Target, an aminotransferase class III-fold pyridoxal phosphate-dependent enzyme from Vibrio (possibly one domain of it): CGGYAVCFMHGPTFMGNPLACAVATASLELIEQGDWQQQTQQIEMLFSELLPKLEEYDLVKNTRWLGAIGVVETHRPVNMETIQALFVEHGVWIRPFGNLIYMMPPFISKPEDIEKLINAIDAALQRKDCFAS

Starting antibody Fv, heavy and light chains: VH: EVQLQESGPSLVKPSQTLSLTCSVTGDPSKRFERSWIRKFPGNKLEYMGYISYDNKTDYHPSLKSRISITRDTSKNQYYLQLNSVTTEDTATYYCASMMVPVWGAGTTVTVSS VL: DIVLTQSPATLSVTPGDSVSLSCRASQSIDDDLHWYQQKSHESPRLLIKYADELSSGIPSRFSGSGSGTDFTLSINSVETEDFGMYFCQQDDDLLLTFGGGTKLEIK

The site spans helices and loops of the target, including Glu56 to Leu59, His75, Arg76 and the stretch from Asn119 to Ser133. Binder residues are marked heavy or light and numbered sequentially along each chain; unmarked residues are the target's. All structures and binding effects here come from computation, not measurement. Each trial alters the template, the best design so far.

## Trial 1

Q: Heavy Tyr53 lies against Ala123, Gln126 and Arg127, hydrogen bonding to the Ala123 backbone, while light Asp31 has no steady contact. What do heavy p.Tyr53Trp and light p.Asp31Glu do?

A: The pair is superior by the score and becomes the template. Heavy Trp53 keeps those contacts and adds Leu86 and His90, and heavy Arg31 gains a hydrogen bond to Asn119. Light Glu31 stays out of contact, so the broader ring covering more helical surface is the likelier cause.

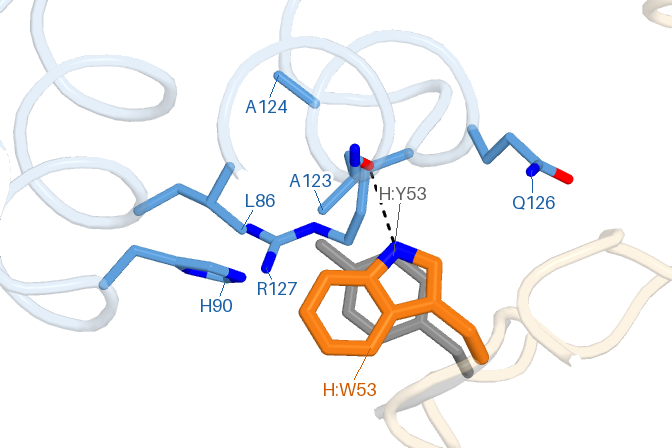
Heavy p.Tyr53Trp beside Leu86, His90, Ala123, Gln126 and Arg127, with the old side chain gray, the new one orange and target residues blue. These views use one predicted model apiece and draw its polar contacts as dashes; only those that persist from model to model count as bonds in the text.

## Trial 2

Q: Heavy Glu33 hydrogen bonds through its backbone to Gln126, light Asp92 has no steady partner, and light Leu96 grazes Lys128. How do heavy p.Glu33Tyr, light p.Asp92Tyr and light p.Leu96Asp fare?

A: The score is about level, so the template stays. Light Asp96 forms a salt bridge with Lys128, but both tyrosines only brush the target. Losing the hydrogen bonds of heavy residues 31 and 33 may offset the new charge pair.

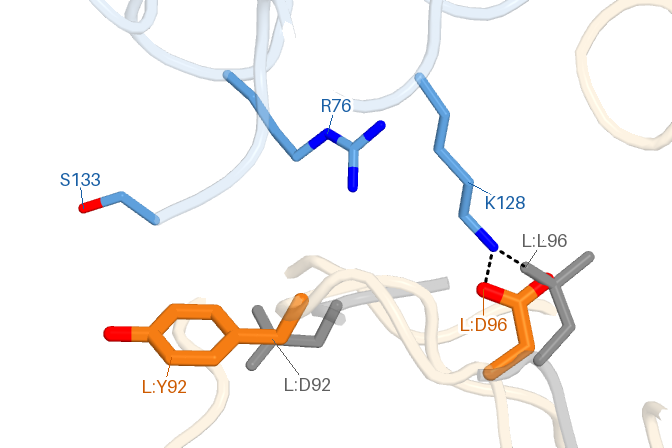
Light p.Asp92Tyr and p.Leu96Asp with Arg76, Lys128 and Ser133.

## Trial 3

Q: Heavy Ser52 skims Gln126 and Arg127, heavy Trp53 covers the patch around Ala123, and light Asp92 is free. What follows from heavy p.Ser52Gln, heavy p.Trp53Tyr and light p.Asp92Tyr?

A: This design is far inferior by the score. Heavy Gln52 hydrogen bonds to Lys128 and Asp129, and light Tyr92 reaches Ser133, but heavy Tyr53 retains only packing on Ala123 and Arg127. The smaller ring probably costs more than the additions supply.

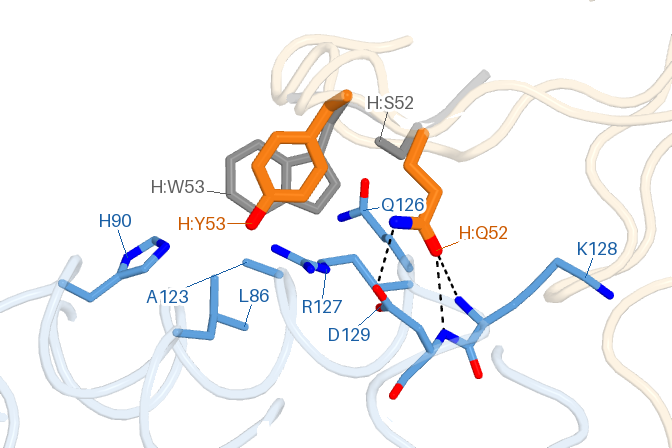
Heavy p.Trp53Tyr and p.Ser52Gln with Leu86, His90, Ala123, Arg127 and Asp129.

## Trial 4

Q: The backbones of heavy Phe32 and Glu33 bond to Gln126, and heavy Val100 rests on Tyr57. What comes of heavy p.Phe32Tyr, p.Glu33Lys and p.Val100Ile?

A: By the score, the result is much inferior. No reliable pose emerges, so contacts cannot explain it. Placing a lysine near the target's Lys128 may be unfavorable, though no change is isolated.

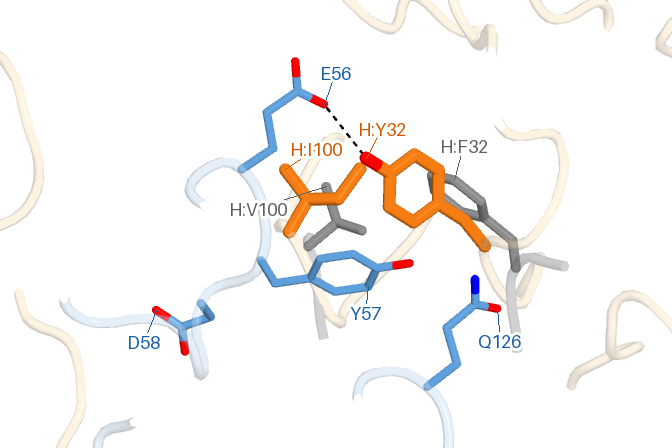
Heavy p.Phe32Tyr and p.Val100Ile with Glu56, Tyr57, Asp58 and Gln126.

## Trial 5

Q: Heavy Tyr50 leans on Lys128, light Asp32 on Arg76, and light Tyr50 on Asp58, Leu59 and His75. What happens with heavy p.Tyr50Leu, light p.Asp32Pro and light p.Tyr50Asn?

A: The variant is far inferior by the score, and its placement on the target is uncertain. Removing both rings could strip away packing, and proline could distort its loop, but these remain guesses.

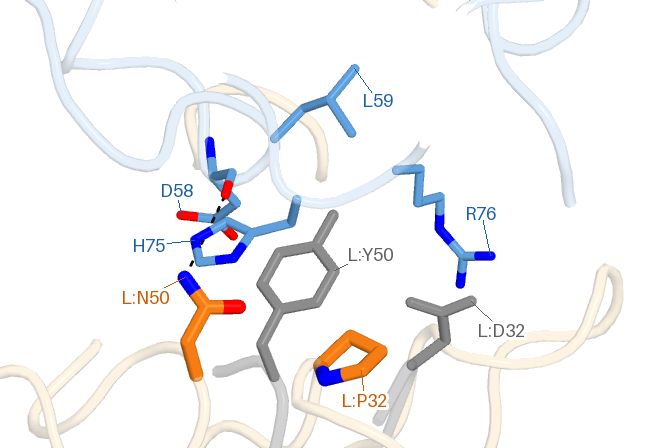
Light p.Tyr50Asn and p.Asp32Pro with Asp58, Leu59, His75 and Arg76.

## Trial 6

Q: Heavy Glu33 bonds to Gln126, and heavy Trp53 reaches from Leu86 and His90 to Arg127. How does heavy p.Glu33Tyr combine with heavy p.Trp53Tyr?

A: The combination proves greatly inferior by the score, with no dependable pose. Heavy Tyr33 was part of a level result in trial 2, so suspicion again falls on losing the tryptophan.

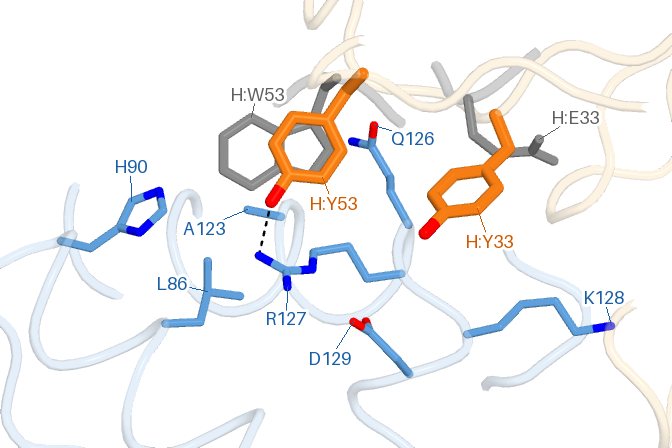
Heavy p.Trp53Tyr and p.Glu33Tyr with Leu86, His90, Ala123, Gln126 and Lys128.

## Trial 7

Q: Heavy Trp53 lies across the Ala123 patch, and light Tyr50 against Asp58, Leu59 and His75. What is the effect of heavy p.Trp53Leu with light p.Tyr50Phe?

A: They are inferior by the score. Light Phe50 keeps its neighbors and adds Arg76, whereas heavy Leu53 packs only on Gln126, and heavy Arg31 lets go of Asn119 and Ala123. Leucine is hydrophobic, but apparently lacks the breadth and hydrogen bond donor of tryptophan.

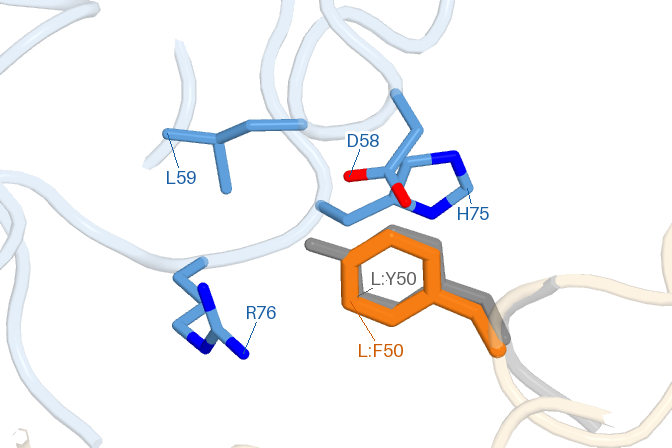
Light p.Tyr50Phe with Asp58, Leu59, His75 and Arg76.

## Trial 8

Q: Heavy Phe32 meets Gln126 through its backbone, heavy Pro101 grazes Asp58, and light Leu96 grazes Lys128. Where do heavy p.Phe32Gly, heavy p.Pro101Ser and light p.Leu96Asp lead?

A: They give a design superior by the score, and all three enter the template. Heavy Gly32 keeps the backbone bond without a ring, heavy Ser101 hydrogen bonds to Asp58, and light Asp96 pairs with Lys128. Heavy Val100 also gains Glu56. Giving charged target residues polar partners plausibly helps, although the same salt bridge brought no net gain in trial 2.

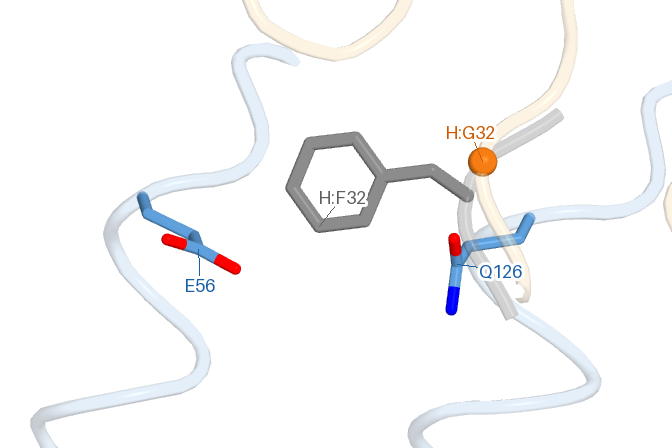
Heavy p.Phe32Gly with Glu56 and Gln126.

## Trial 9

Q: Heavy Gly32 bonds to Gln126, heavy Tyr50 packs on Lys128, and heavy Ser101 bonds to Asp58. What do heavy p.Gly32Glu, p.Tyr50Ile and p.Ser101Glu bring?

A: The score marks them as far inferior. Heavy Glu32 preserves the backbone bond, but heavy Ile50 has no steady contact, and heavy Tyr47 loses its hydrogen bond to Lys128. Heavy Glu101 hardly reaches Asp58. Less support for the lysine and an acid facing an acid are both plausible costs.

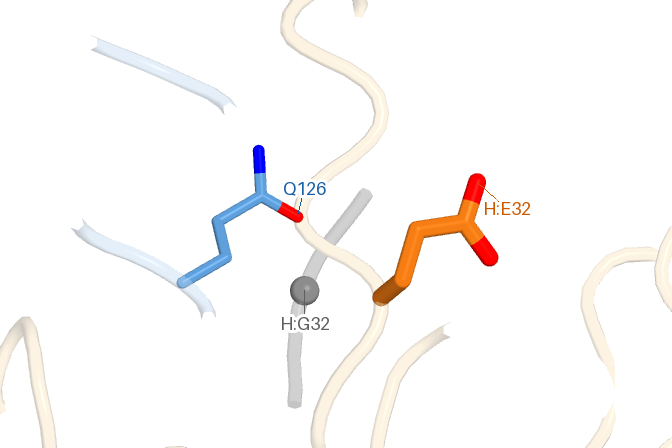
Heavy p.Gly32Glu with Gln126.

## Trial 10

Q: In this template, light Asp32 and Asp92 both form salt bridges with Arg76. How do light p.Asp32Ser and p.Asp92Tyr compare?

A: Superior by the score, they are carried forward. Light Ser32 hydrogen bonds to Arg76, while light Tyr92 keeps a backbone bond to it and packs on Ser133. The contacts do not fully explain a gain despite the lost salt bridges; perhaps thinning a crowded cluster of acids helps.

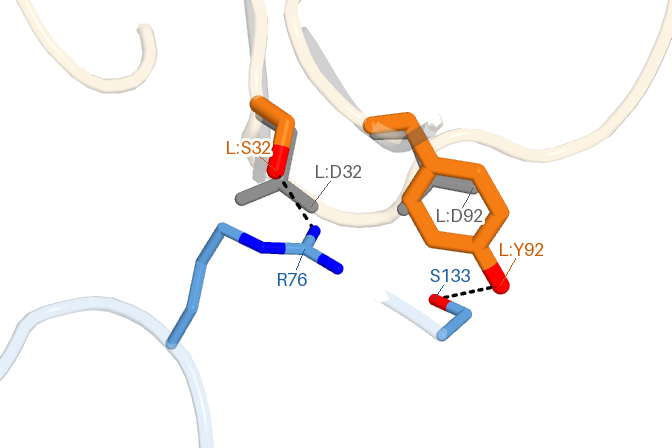
Light p.Asp92Tyr and p.Asp32Ser with Arg76 and Ser133.

## Trial 11

Q: Heavy Ser52 skims Arg127, and heavy Met99 packs on Gln126 and Lys128 while bonding backbone to backbone with Asp58. What about heavy p.Ser52Gln with heavy p.Met99Asn?

A: The score hardly moves, and the template stands. Heavy Gln52 packs on Arg127 and bonds to Asp129 and the Lys128 backbone. Heavy Asn99 keeps the Asp58 bond but shifts its packing to Tyr57, and light Tyr92 leaves Ser133. Gains and losses seem to balance.

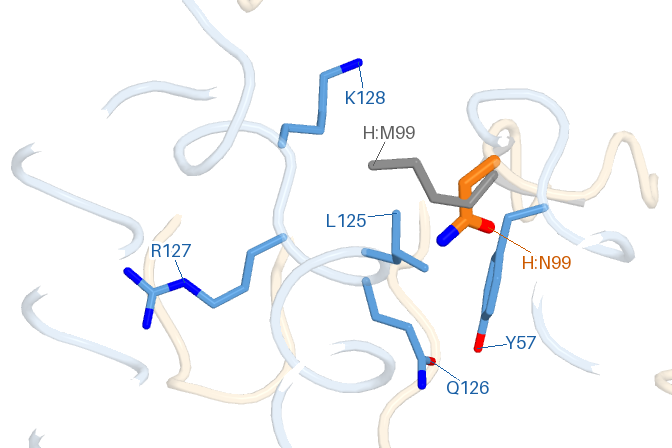
Heavy p.Met99Asn with Tyr57, Gln126 and Lys128.

## Trial 12

Q: Light Glu53 hydrogen bonds to His75, and light Leu94 sits against Lys128, Asp129 and Ala132, with a backbone bond to Lys128. How do light p.Glu53Asp and p.Leu94Tyr perform?

A: This pair is inferior by the score. Light Asp53 still bonds to His75, but light Tyr94 only brushes Lys128, and light Lys49 and Tyr50 lose contacts with Asp58. The ring may fit poorly, or the shorter acid may shift its loop.

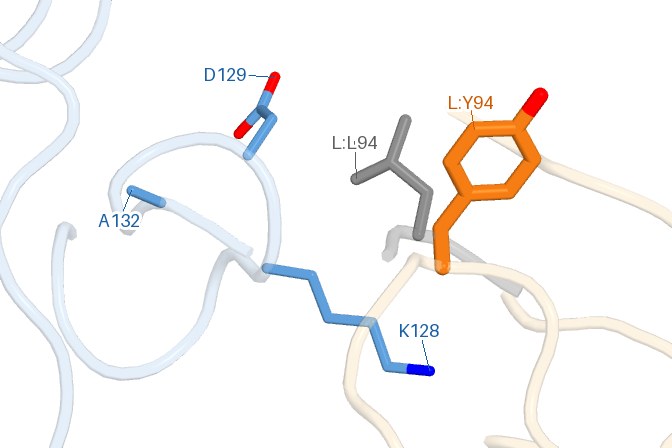
Light p.Leu94Tyr with Lys128, Asp129 and Ala132.

## Trial 13

Q: Heavy Ser101 bonds to Asp58, light Glu53 bonds to His75, and light Tyr50 packs on both, plus Leu59 and Arg76. What results from heavy p.Ser101Leu, light p.Tyr50Phe and light p.Glu53His?

A: The trio is inferior by the score, and by a wide margin. Heavy Leu101 and light His53 replace hydrogen bonds with packing alone, and light Phe50 retains just Leu59 and His75. Despite new contacts elsewhere, this polar patch probably misses its bonding partners.

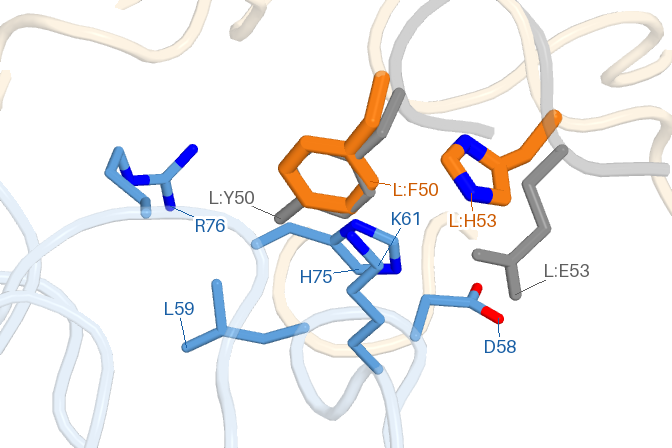
Light p.Tyr50Phe and p.Glu53His with Asp58, Leu59, His75 and Arg76.

## Trial 14

Q: Heavy Arg31 pairs with Asp122 and packs on Ala123, while heavy Asp54 pairs with Arg127. What do heavy p.Arg31Ile and p.Asp54Glu do?

A: By the score they are inferior. Heavy Ile31 scarcely meets Gln126, and heavy Lys30 takes over Asp122. Heavy Glu54 keeps its salt bridge but approaches the like-charged Glu89. Heavy Trp53 loses His90 and its Ala123 bond, so repulsion and a displaced ring may both contribute.

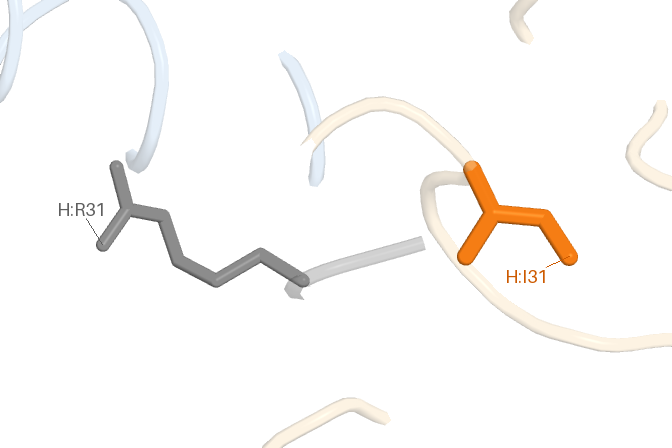
Heavy p.Arg31Ile, with the old binder laid onto the new pose and no target residue close enough to draw.

## Trial 15

Q: Heavy Tyr50 rests on Lys128, and heavy Ser52 just reaches Arg127. How do heavy p.Tyr50Phe and p.Ser52Asp fare?

A: The outcome is comparable by the score, leaving the template in place. Heavy Phe50 still packs on Lys128, suggesting that the ring matters more than the hydroxyl. Heavy Asp52 pairs with Arg127, a gain perhaps canceled by nearby Asp129 and the loss of heavy Tyr47's bond to Lys128.

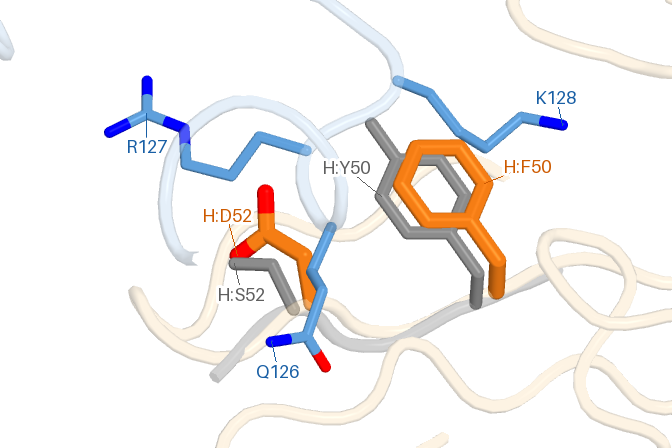
Heavy p.Ser52Asp and p.Tyr50Phe with Gln126, Arg127 and Lys128.

## Trial 16

Q: Heavy Arg31 contacts Asp122 and Ala123, and heavy Gly32 bonds to Gln126. What follows from heavy p.Arg31Gln and p.Gly32His?

A: The score is essentially unchanged, and neither is kept. Both new residues bond to Gln126 through their backbones, and heavy Lys30 gains a salt bridge with Glu56. These contacts may compensate for the lost pairing with Asp122.

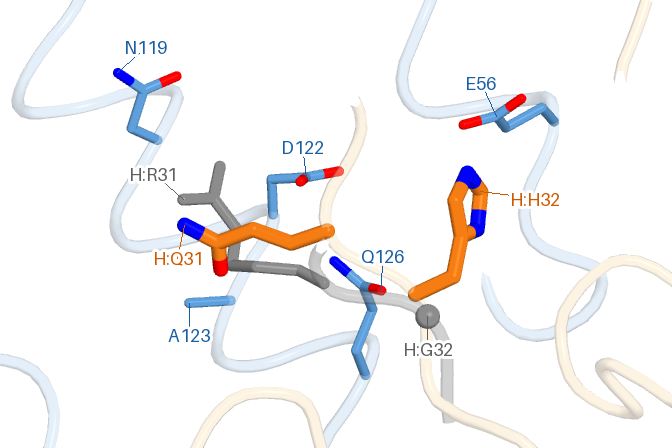
Heavy p.Arg31Gln and p.Gly32His with Glu56, Asp122, Ala123 and Gln126.

## The resulting design

The best design is the template from trial 10: VH: EVQLQESGPSLVKPSQTLSLTCSVTGDPSKRGERSWIRKFPGNKLEYMGYISWDNKTDYHPSLKSRISITRDTSKNQYYLQLNSVTTEDTATYYCASMMVSVWGAGTTVTVSS VL: DIVLTQSPATLSVTPGDSVSLSCRASQSIDESLHWYQQKSHESPRLLIKYADELSSGIPSRFSGSGSGTDFTLSINSVETEDFGMYFCQQDYDLLDTFGGGTKLEIK

It carries heavy p.Phe32Gly, p.Tyr53Trp and p.Pro101Ser, and light p.Asp31Glu, p.Asp32Ser, p.Asp92Tyr and p.Leu96Asp. It is far superior to the start by the score, and its interface is predicted with confidence.

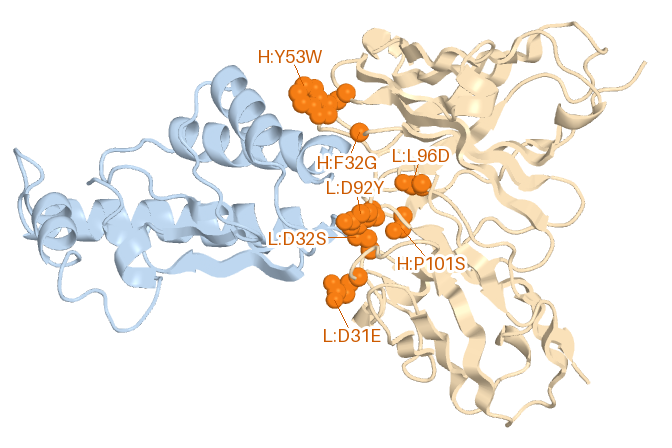
The whole final complex, with the target pale blue, the binder pale orange and side chains that differ from the start as orange spheres.

## What the target wants

Because changes came in groups, each preference is an inference. The predictions most consistently favor tryptophan at heavy 53, spanning Leu86, His90, Ala123, Gln126 and Arg127. Around Lys128 they favor an aromatic ring at heavy 50, leucine at light 94 and an acid at light 96, with heavy Asp54 pairing with neighboring Arg127.

At Asp58 and His75, they favor hydrogen bonding from heavy Ser101 and light Glu53, alongside the packing of light Tyr50. Arg76 appears well served by neutral light Ser32 and Tyr92. Heavy 32 reaches Gln126 through its backbone and needs no large side chain.

The predictions discourage shrinking heavy 53, putting aliphatic residues at heavy 50, placing acids near Asp58 or Glu89, and trading hydrogen bonds at Asp58 and His75 for packing alone.